Researcher: The target is bacterial glucosamine-6-phosphate deaminase: MEVIIFETPEKVFDETAARIINLIQKKRNAVLGLATGRTMEGVYQRLVAAYQAGKVDFSGVTTFNLDEYLGLDPADPRSFRAYMERHLFSRVNLNPERTFIPRSRPEDVAAECRRYEALIKEKGGIDLQLLGIGRDGHIGFNEPSSSLAARTRIKTLTDETLLDNFGTLEAPRFAITLGIGTILEAREIILLAFGEKKAEAIAWMVEGPVSASCPASALQLHPVVRVIIDEAAASRLQRKDYYLWVWRHKKQAEELSFTLASSQPGDKPEDP

The starting nanobody is: EVQLVESGGGLVQAGGSLRLSCVASGITVEDYYLAWYRQPPGNERDWVATIFGGSIKYADSVKGRFTVSRDNAKNTLYLQMNSLEPEDTATYYCWDQENKIWGQGTLVTVSS

The predicted pose of the binder on its target:
């Protein structure tokens, strides 16, 4: 895992958005895996601003969200479809026929899960998956004890999740979520977090054992993961000085990998 | 702190009308993503209508019968309910999407 630590949440959002924009500029038909929640809102604000400034074109991009609640009208403000419309989809030039979220009212939930998995494959797989992390180490709705090899399926939501997300237990009890096995098929993963409440989960994910007790720890098995966090979320990391050292020398390491057959005259730090 | 207080519920005969009010404090109704929901007895909360800025959306079941409006000076959101049917019987809630805050609800009973 590459661990990237910034002073503030604002810098976390800046870095994440910059990497998404760079991907789209290099691959006009990029396939993005998207997430919802307050963690993502700063990223989406920056993507919208870049679009408004003419710096990025979303017309060729395809998107897949991690999850959706079962039973909600897609226009219900509580739905993840409505969330994505508010924060991103209606504010940039994404093609509405290419912004995929699991159906909230499918005739057959198991068939919908298979359809969603097949659709991801049909579109060429996910190039970049965005993730947040729960305080208990969950990703998507893959709560502790979830199979680390699971595919897209129905999940029963906890009372805590209902209270956090809806402010009441009088809310949808079930969701469709991408399984951890499906998430690990993305070509690249960016996980972002901020605030001290995430610090224990981040420390386990990065430095702890791979375990179903911390579903995010399965990301240790993925070859291309970037963990982009603020100082508060990094506060439980034991090897923080090493991660900062690696980040400070990142550009130099990349240049060496590119130019292995030649020497570089006058090696010196370059601007980030 | 954000508070939402609903009022105007009561008993009405089918075909009748009611106007519900939601008085907000801690936010301004003009600037926030606000919605009406209803909870029929023994059921989950159902979305009724949303207002944000100049945009208003309605659930299919209430289109043409219900109208959302606001009074910025009174910081109040309204739900005008016309042509009421027994199926409209529910506790009606005001919802602040950003802060995830519900009001206490106001009961509407539509008799046949």
């Amino acid at each position: 895992m590459e661990v990237i630590i910034f002073e503030t949440p604002e810098k976390v959002f800046d870095e994440t958005a910059a990497r998404i924009i760079n991907l789209i500029q290099k691959k006009r038909n990029a396939v993005l895996g998207l997430a919802t929640g307050r963690t993502m809102e700063g990223v989406y604000q920056r993507l919208v601003a870049a679009y408004q400034a003419g710096k990025v074109d979303f017309s060729g991009v395809t998107t897949f969200n991690l999850d959706e609640y079962l039973g909600l009208d897609p226009a219900d403000p509580r739905s993840f479809r409505a969330y994505m419309e508010r924060h991103l989809f209606s504010r940039v030039n994404l093609n509405p026929e290419r912004t995929f979220i699991p159906r909230s009212r499918p005739e057959d939930v198991a068939a919908e899960c298979r359809r969603y998995e097949a659709l991801i494959k049909e579109k060429g797989g996910i190039d970049l998956q965005l993730l947040g992390i729960g305080r208990d180490g969950h990703i998507g709705f893959n709560e502790p004890s979830s199979s680390l090899a699971a595919r897209t399926r129905i999940k029963t939501l906890t009372d805590e999740t209902l209270l956090d997300n809806f402010g009441t237990l009088e809310a949808p009890r079930f969701a469709i979520t991408l399984g951890i096995g499906t998430i690990l098929e993305a070509r690249e993963i960016i996980l972002l977090a901020f605030g001290e409440k995430k610090a224990e989960a981040i420390a386990w994910m990065v430095e702890g054992p791979v375990s179903a007790s911390c579903p995010a720890s399965a990301l240790q098995l993925h070859p291309v993961v970037r963990v982009i966090i603020d100082e508060a979320a990094a506060s439980r990391l034991q090897r923080k000085d090493y991660y900062l050292w690696v980040w400070r020398h990142k550009k130099q390491a990349e240049e060496l990998s590119f130019t292995l057959a030649s020497s570089q005259p006058g090696d010196k730090p370059e601007d980030p | 702190e954000v508070q939402l207080v609903e009022s105007g519920g009561g008993l009405v005969q089918a075909g009748g009308s009611l106007r519900l009010s939601c008085v907000a404090s801690g936010i301004t109704v003009e600037d926030y993503y606000l919605a009406w929901y209803r909870q029929p007895p023994g059921n989950e909360r159902d979305w009724v209508a949303t207002i944000f800025g100049g945009s208003i959306k309605y659930a299919d079941s209430v289109k043409g019968r219900f109208t959302v409006s606001r009074d910025n000076a009174k910081n109040t959101l309204y739900l005008q309910m016309n042509s009421l049917e027994p199926e409209d019987t529910a506790t009606y809630y005001c919802w602040d999407q950003e802060n995830k805050i519900w009001g206490q609800g106001t009961l509407v009973t539509v008799s046949s």

Modeller: Every structure and every effect on binding described here comes from computation, not measurement.

Researcher: With residues numbered sequentially along each chain, what happens when the binder takes Y33K, T50R and K100N together?

Modeller: Predicted affinity falls sharply. In the starting design, our first reference, Y33 in CDR1 rests against the target's P77 and R86, T50 in CDR2 touches P77, and K100 in CDR3 meets N165. The mutant has no reliable pose. New positive charges near R86 could be unwelcome, but no single edit can be blamed from this result.

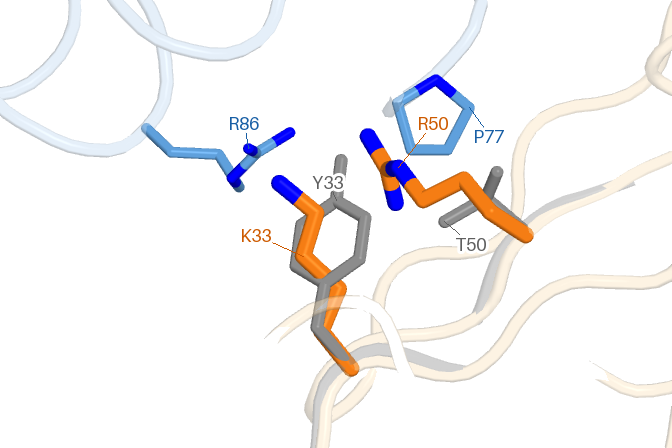
T50R and Y33K overlaid on the reference pose near the target's P77 and R86, with old side chains gray, new ones orange and target residues blue. The close-ups each come from a single predicted structure, whose polar contacts are dashed; only those that persist from model to model count as bonds in the text.

Researcher: What about T50M, W95V and E98A?

Modeller: That mutant is strongly disfavored by the calculation. In the reference, T50 touches P77, while in CDR3 W95 lies against the target's F166 and E98 makes a backbone hydrogen bond with its R38. The mutant cannot be placed with confidence, so its contacts offer no explanation.

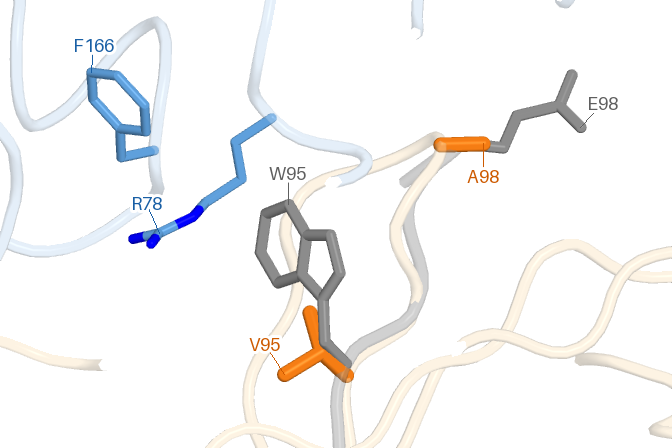
E98A and W95V superimposed on the reference pose, with the target's R78 and F166.

Researcher: And A35V, in CDR1?

Modeller: Predicted affinity hardly moves. Alanine only grazes the target's P77, whereas the larger valine sits against it, and the binder's W95 gains a hydrogen bond to the backbone of F166. The added contacts bring no clear benefit, so A35 stays.

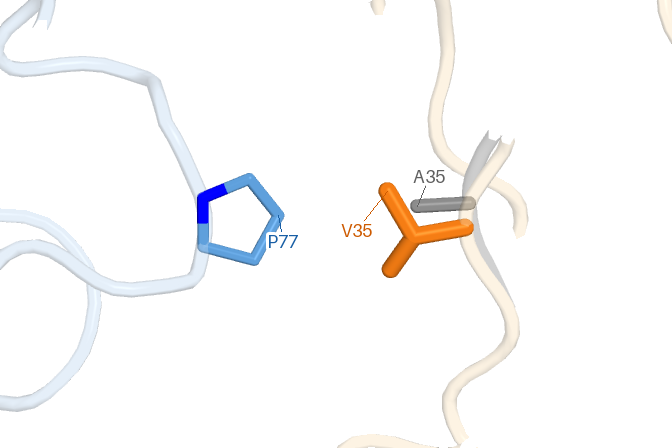
A35V beside the target's P77.

Researcher: What does Y33F do?

Modeller: The predicted effect is about neutral. Phenylalanine keeps tyrosine's contacts with the target's P77 and R86, which suggests the hydroxyl contributes little. The reference keeps Y33.

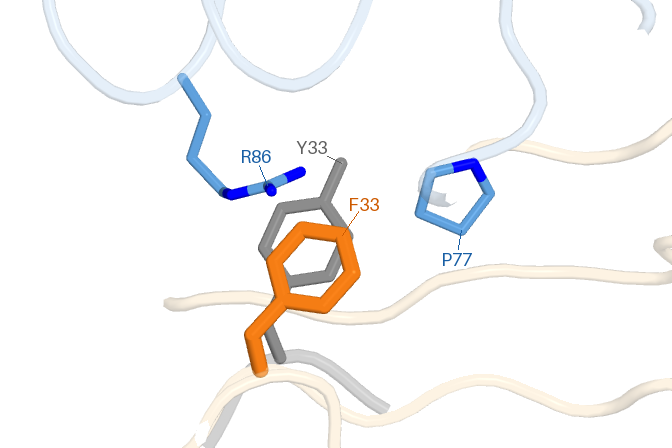
Y33F with the target's P77 and R86.

Researcher: And Y33K alone?

Modeller: The calculation disfavors it heavily. This edit is enough to leave the binder without a dependable pose. An aromatic ring offers a flat face to the target's P77 and R86, while lysine is flexible and shares arginine's charge. Losing the ring, adding the charge, or both could be responsible.

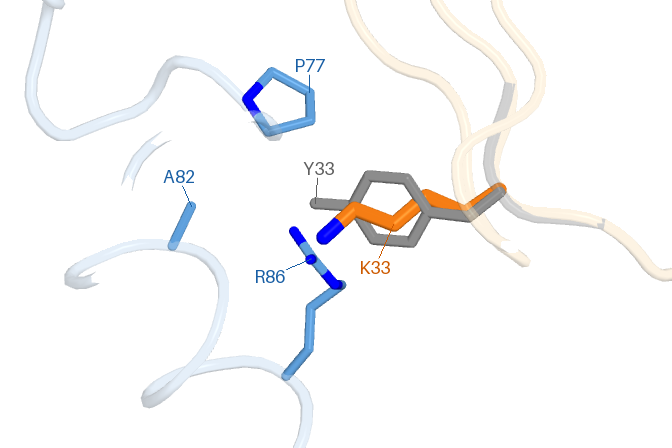
Y33K overlaid on the reference pose, near the target's P77, A82 and R86.

Researcher: In CDR3, how does Q97S fare?

Modeller: It leaves predicted affinity essentially unchanged. Glutamine reaches the target's P77 and R86, and the shorter serine merely brushes R86. Glutamine's contacts therefore seem to be worth little, though the edit is not kept.

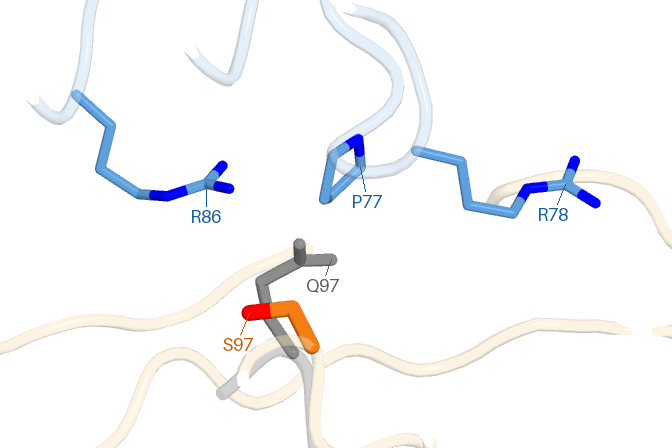
Q97S with the target's P77, R78 and R86.

Researcher: What about F52Q, W95F and Q97N together?

Modeller: Predicted affinity rises, and this mutant becomes the reference. In CDR2, F52 had no persistent contact, but Q52 reaches the target's R86. The smaller ring at 95 lies against R78, where tryptophan met F166. N97 keeps the contact with P77 and gives up R86. The gain belongs to the set, since none of these edits appears alone.

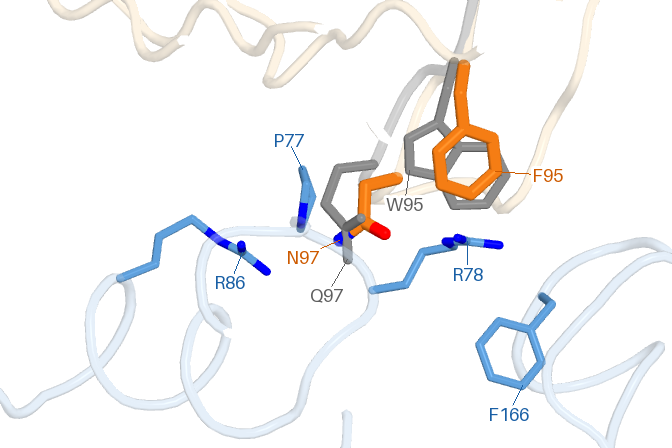
Q97N and W95F among the target's P77, R78, R86 and F166.

Researcher: From there, what does N97V do?

Modeller: The predicted effect is positive, so V97 joins the reference. Both side chains touch the target's P77, so the partner is the same. The likely difference is chemical: valine puts a nonpolar surface against proline's ring, whereas asparagine brings an amide that is costly to shield from water.

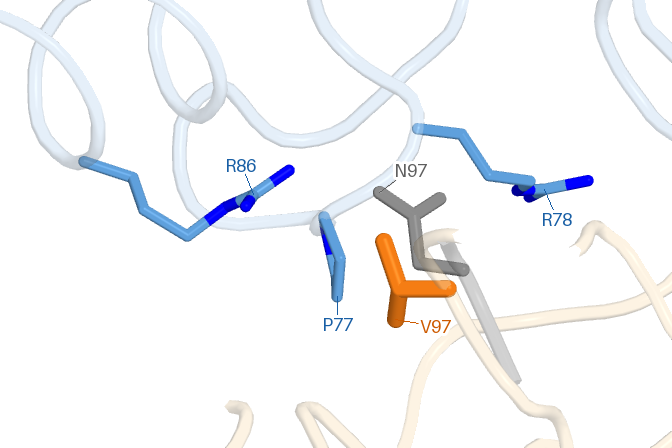
N97V near the target's P77, R78 and R86.

Researcher: And K100I?

Modeller: The calculation has no real preference. Lysine touches the target's N165, and isoleucine touches both N165 and F166. The binder's framework residue R45 also gains contact with T168. Neither lysine's charge nor the extra nonpolar contact appears decisive, and K100 remains.

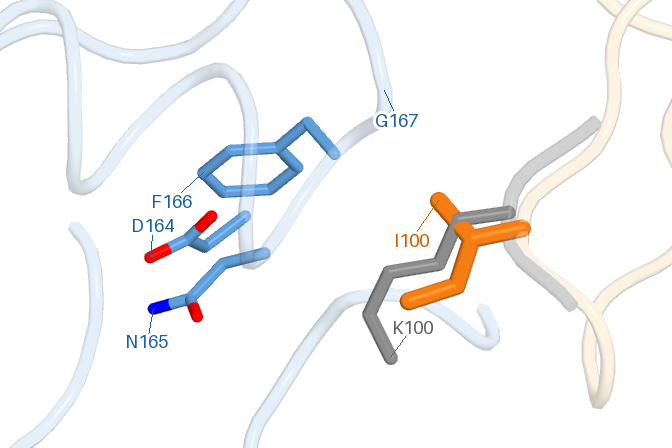
K100I beside the target's D164, N165, F166 and G167.

Researcher: How about Q52T, V97N and K100L?

Modeller: Predicted affinity falls, so the reference stands. T52 loses glutamine's contact with the target's R86, N97 still touches P77, and L100 adds F166 to N165. Elsewhere, the binder's F95 regains contact with R78, but E98 loses a salt bridge that it makes with R86 in the current reference. That loss and the reversal of N97V are plausible causes, though their shares cannot be separated.

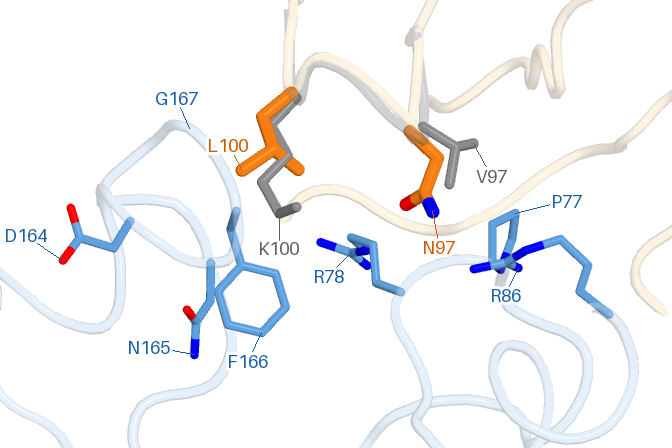
K100L and V97N with the target's P77, R78, R86 and D164 through G167.

Researcher: What does E98P do?

Modeller: It is disfavored by the calculation. Glutamate pairs its negative charge with the target's R86, while proline makes only glancing contact with R38 and R86. The missing salt bridge probably explains the drop, although proline may also constrain the CDR3 backbone.

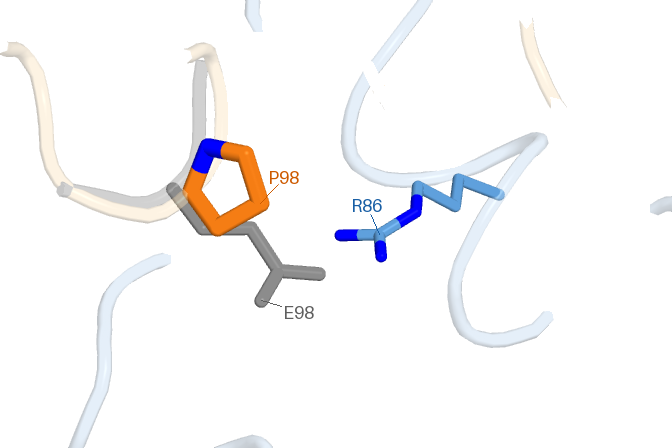
E98P near the target's R86.

Researcher: And Y33K, V97I and E98F together?

Modeller: The predicted effect is strongly negative. The reference has Y33 against the target's P77 and R86, V97 against P77, and E98 paired with R86. No trustworthy pose emerges for the mutant. Y33K was enough to cause that in the starting design, so we learn little about isoleucine at 97 or phenylalanine at 98.

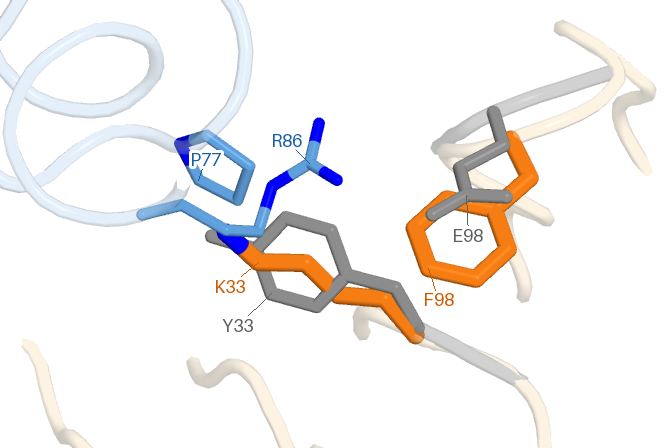
E98F and Y33K superimposed on the reference pose, by the target's P77 and R86.

Researcher: What happens with E98D?

Modeller: The calculation favors it, and D98 enters the reference. Aspartate keeps the salt bridge to the target's R86, while the binder's T50 loses its contact with P77. The shorter side chain might hold the charge in place with less flexibility, but the contacts alone do not explain the gain.

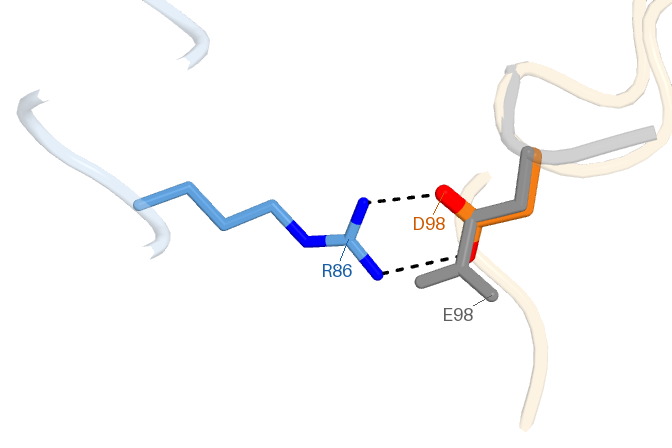
E98D with the target's R86.

Researcher: What about Y33E, Q52K and V97E?

Modeller: Predicted affinity drops steeply. In the reference, Y33 and V97 both meet the target's P77, Y33 also meets R86, and Q52 now only skims R86. With all three charged, the pose is too uncertain to read. Replacing nonpolar surface around a proline with charge is a reasonable suspect, though no edit is isolated.

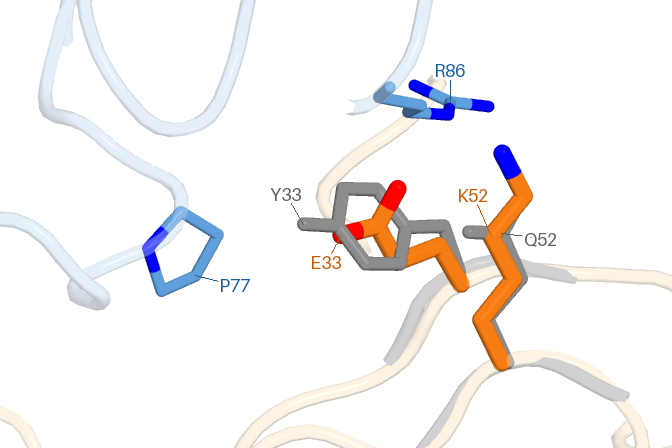
Y33E and Q52K overlaid on the reference pose, near the target's P77 and R86.

Researcher: And D98L?

Modeller: The predicted effect is large and negative. Leucine is close to aspartate in shape but uncharged, and the salt bridge with the target's R86 gives way to faint contact. The binder's R45 picks up T168, which does not compensate. Together with E98P, this points to the importance of an acid at 98.

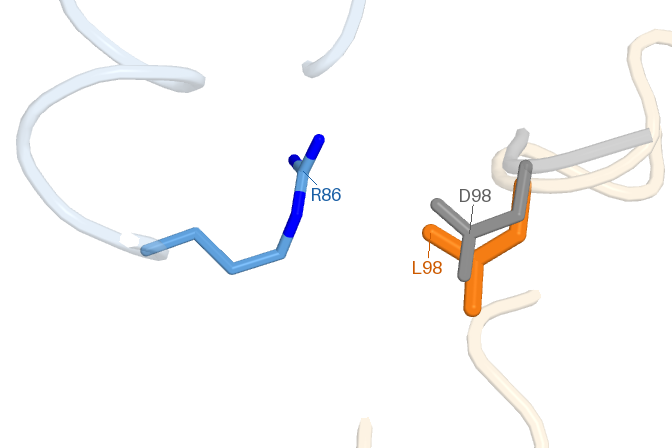
D98L beside the target's R86.

Researcher: Which design comes out best overall?

Modeller: The one carrying F52Q, W95F, Q97V and E98D. Its predicted affinity is far above the starting design's, and its interface is modelled with confidence. Its sequence is: EVQLVESGGGLVQAGGSLRLSCVASGITVEDYYLAWYRQPPGNERDWVATIQGGSIKYADSVKGRFTVSRDNAKNTLYLQMNSLEPEDTATYYCFDVDNKIWGQGTLVTVSS

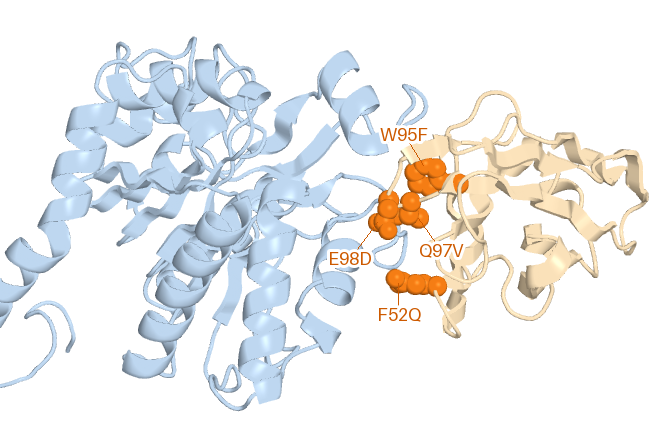
The final complex, with the target pale blue, the binder pale orange and side chains that differ from the start as orange spheres.

Researcher: What does this target want from a binder?

Modeller: The predictions favor nonpolar contact around the target's P77 and a negative charge facing its R86. On the binder, that means an aromatic ring at 33, valine rather than asparagine at 97, and an acid at 98, with aspartate ahead of glutamate.

The binder's framework carries much of the remaining modelled interface. Y37 hydrogen-bonds to the target's D76 and R78, and W47 covers D73 and A75 through P77. Q39 hydrogen-bonds to E170, R45 makes a backbone hydrogen bond with R78, and W102 bonds to the backbone of F166 while touching T168. These binder residues were never edited, so their tolerance is unknown.

Position 100, beside the target's N165, takes lysine or isoleucine about equally. Q52 and F95 arrived in a favored set, but neither holds a firm contact in the final model. The calculation argues against lysine at 33, against proline or leucine at 98, and against assuming that extra contacts mean higher predicted affinity.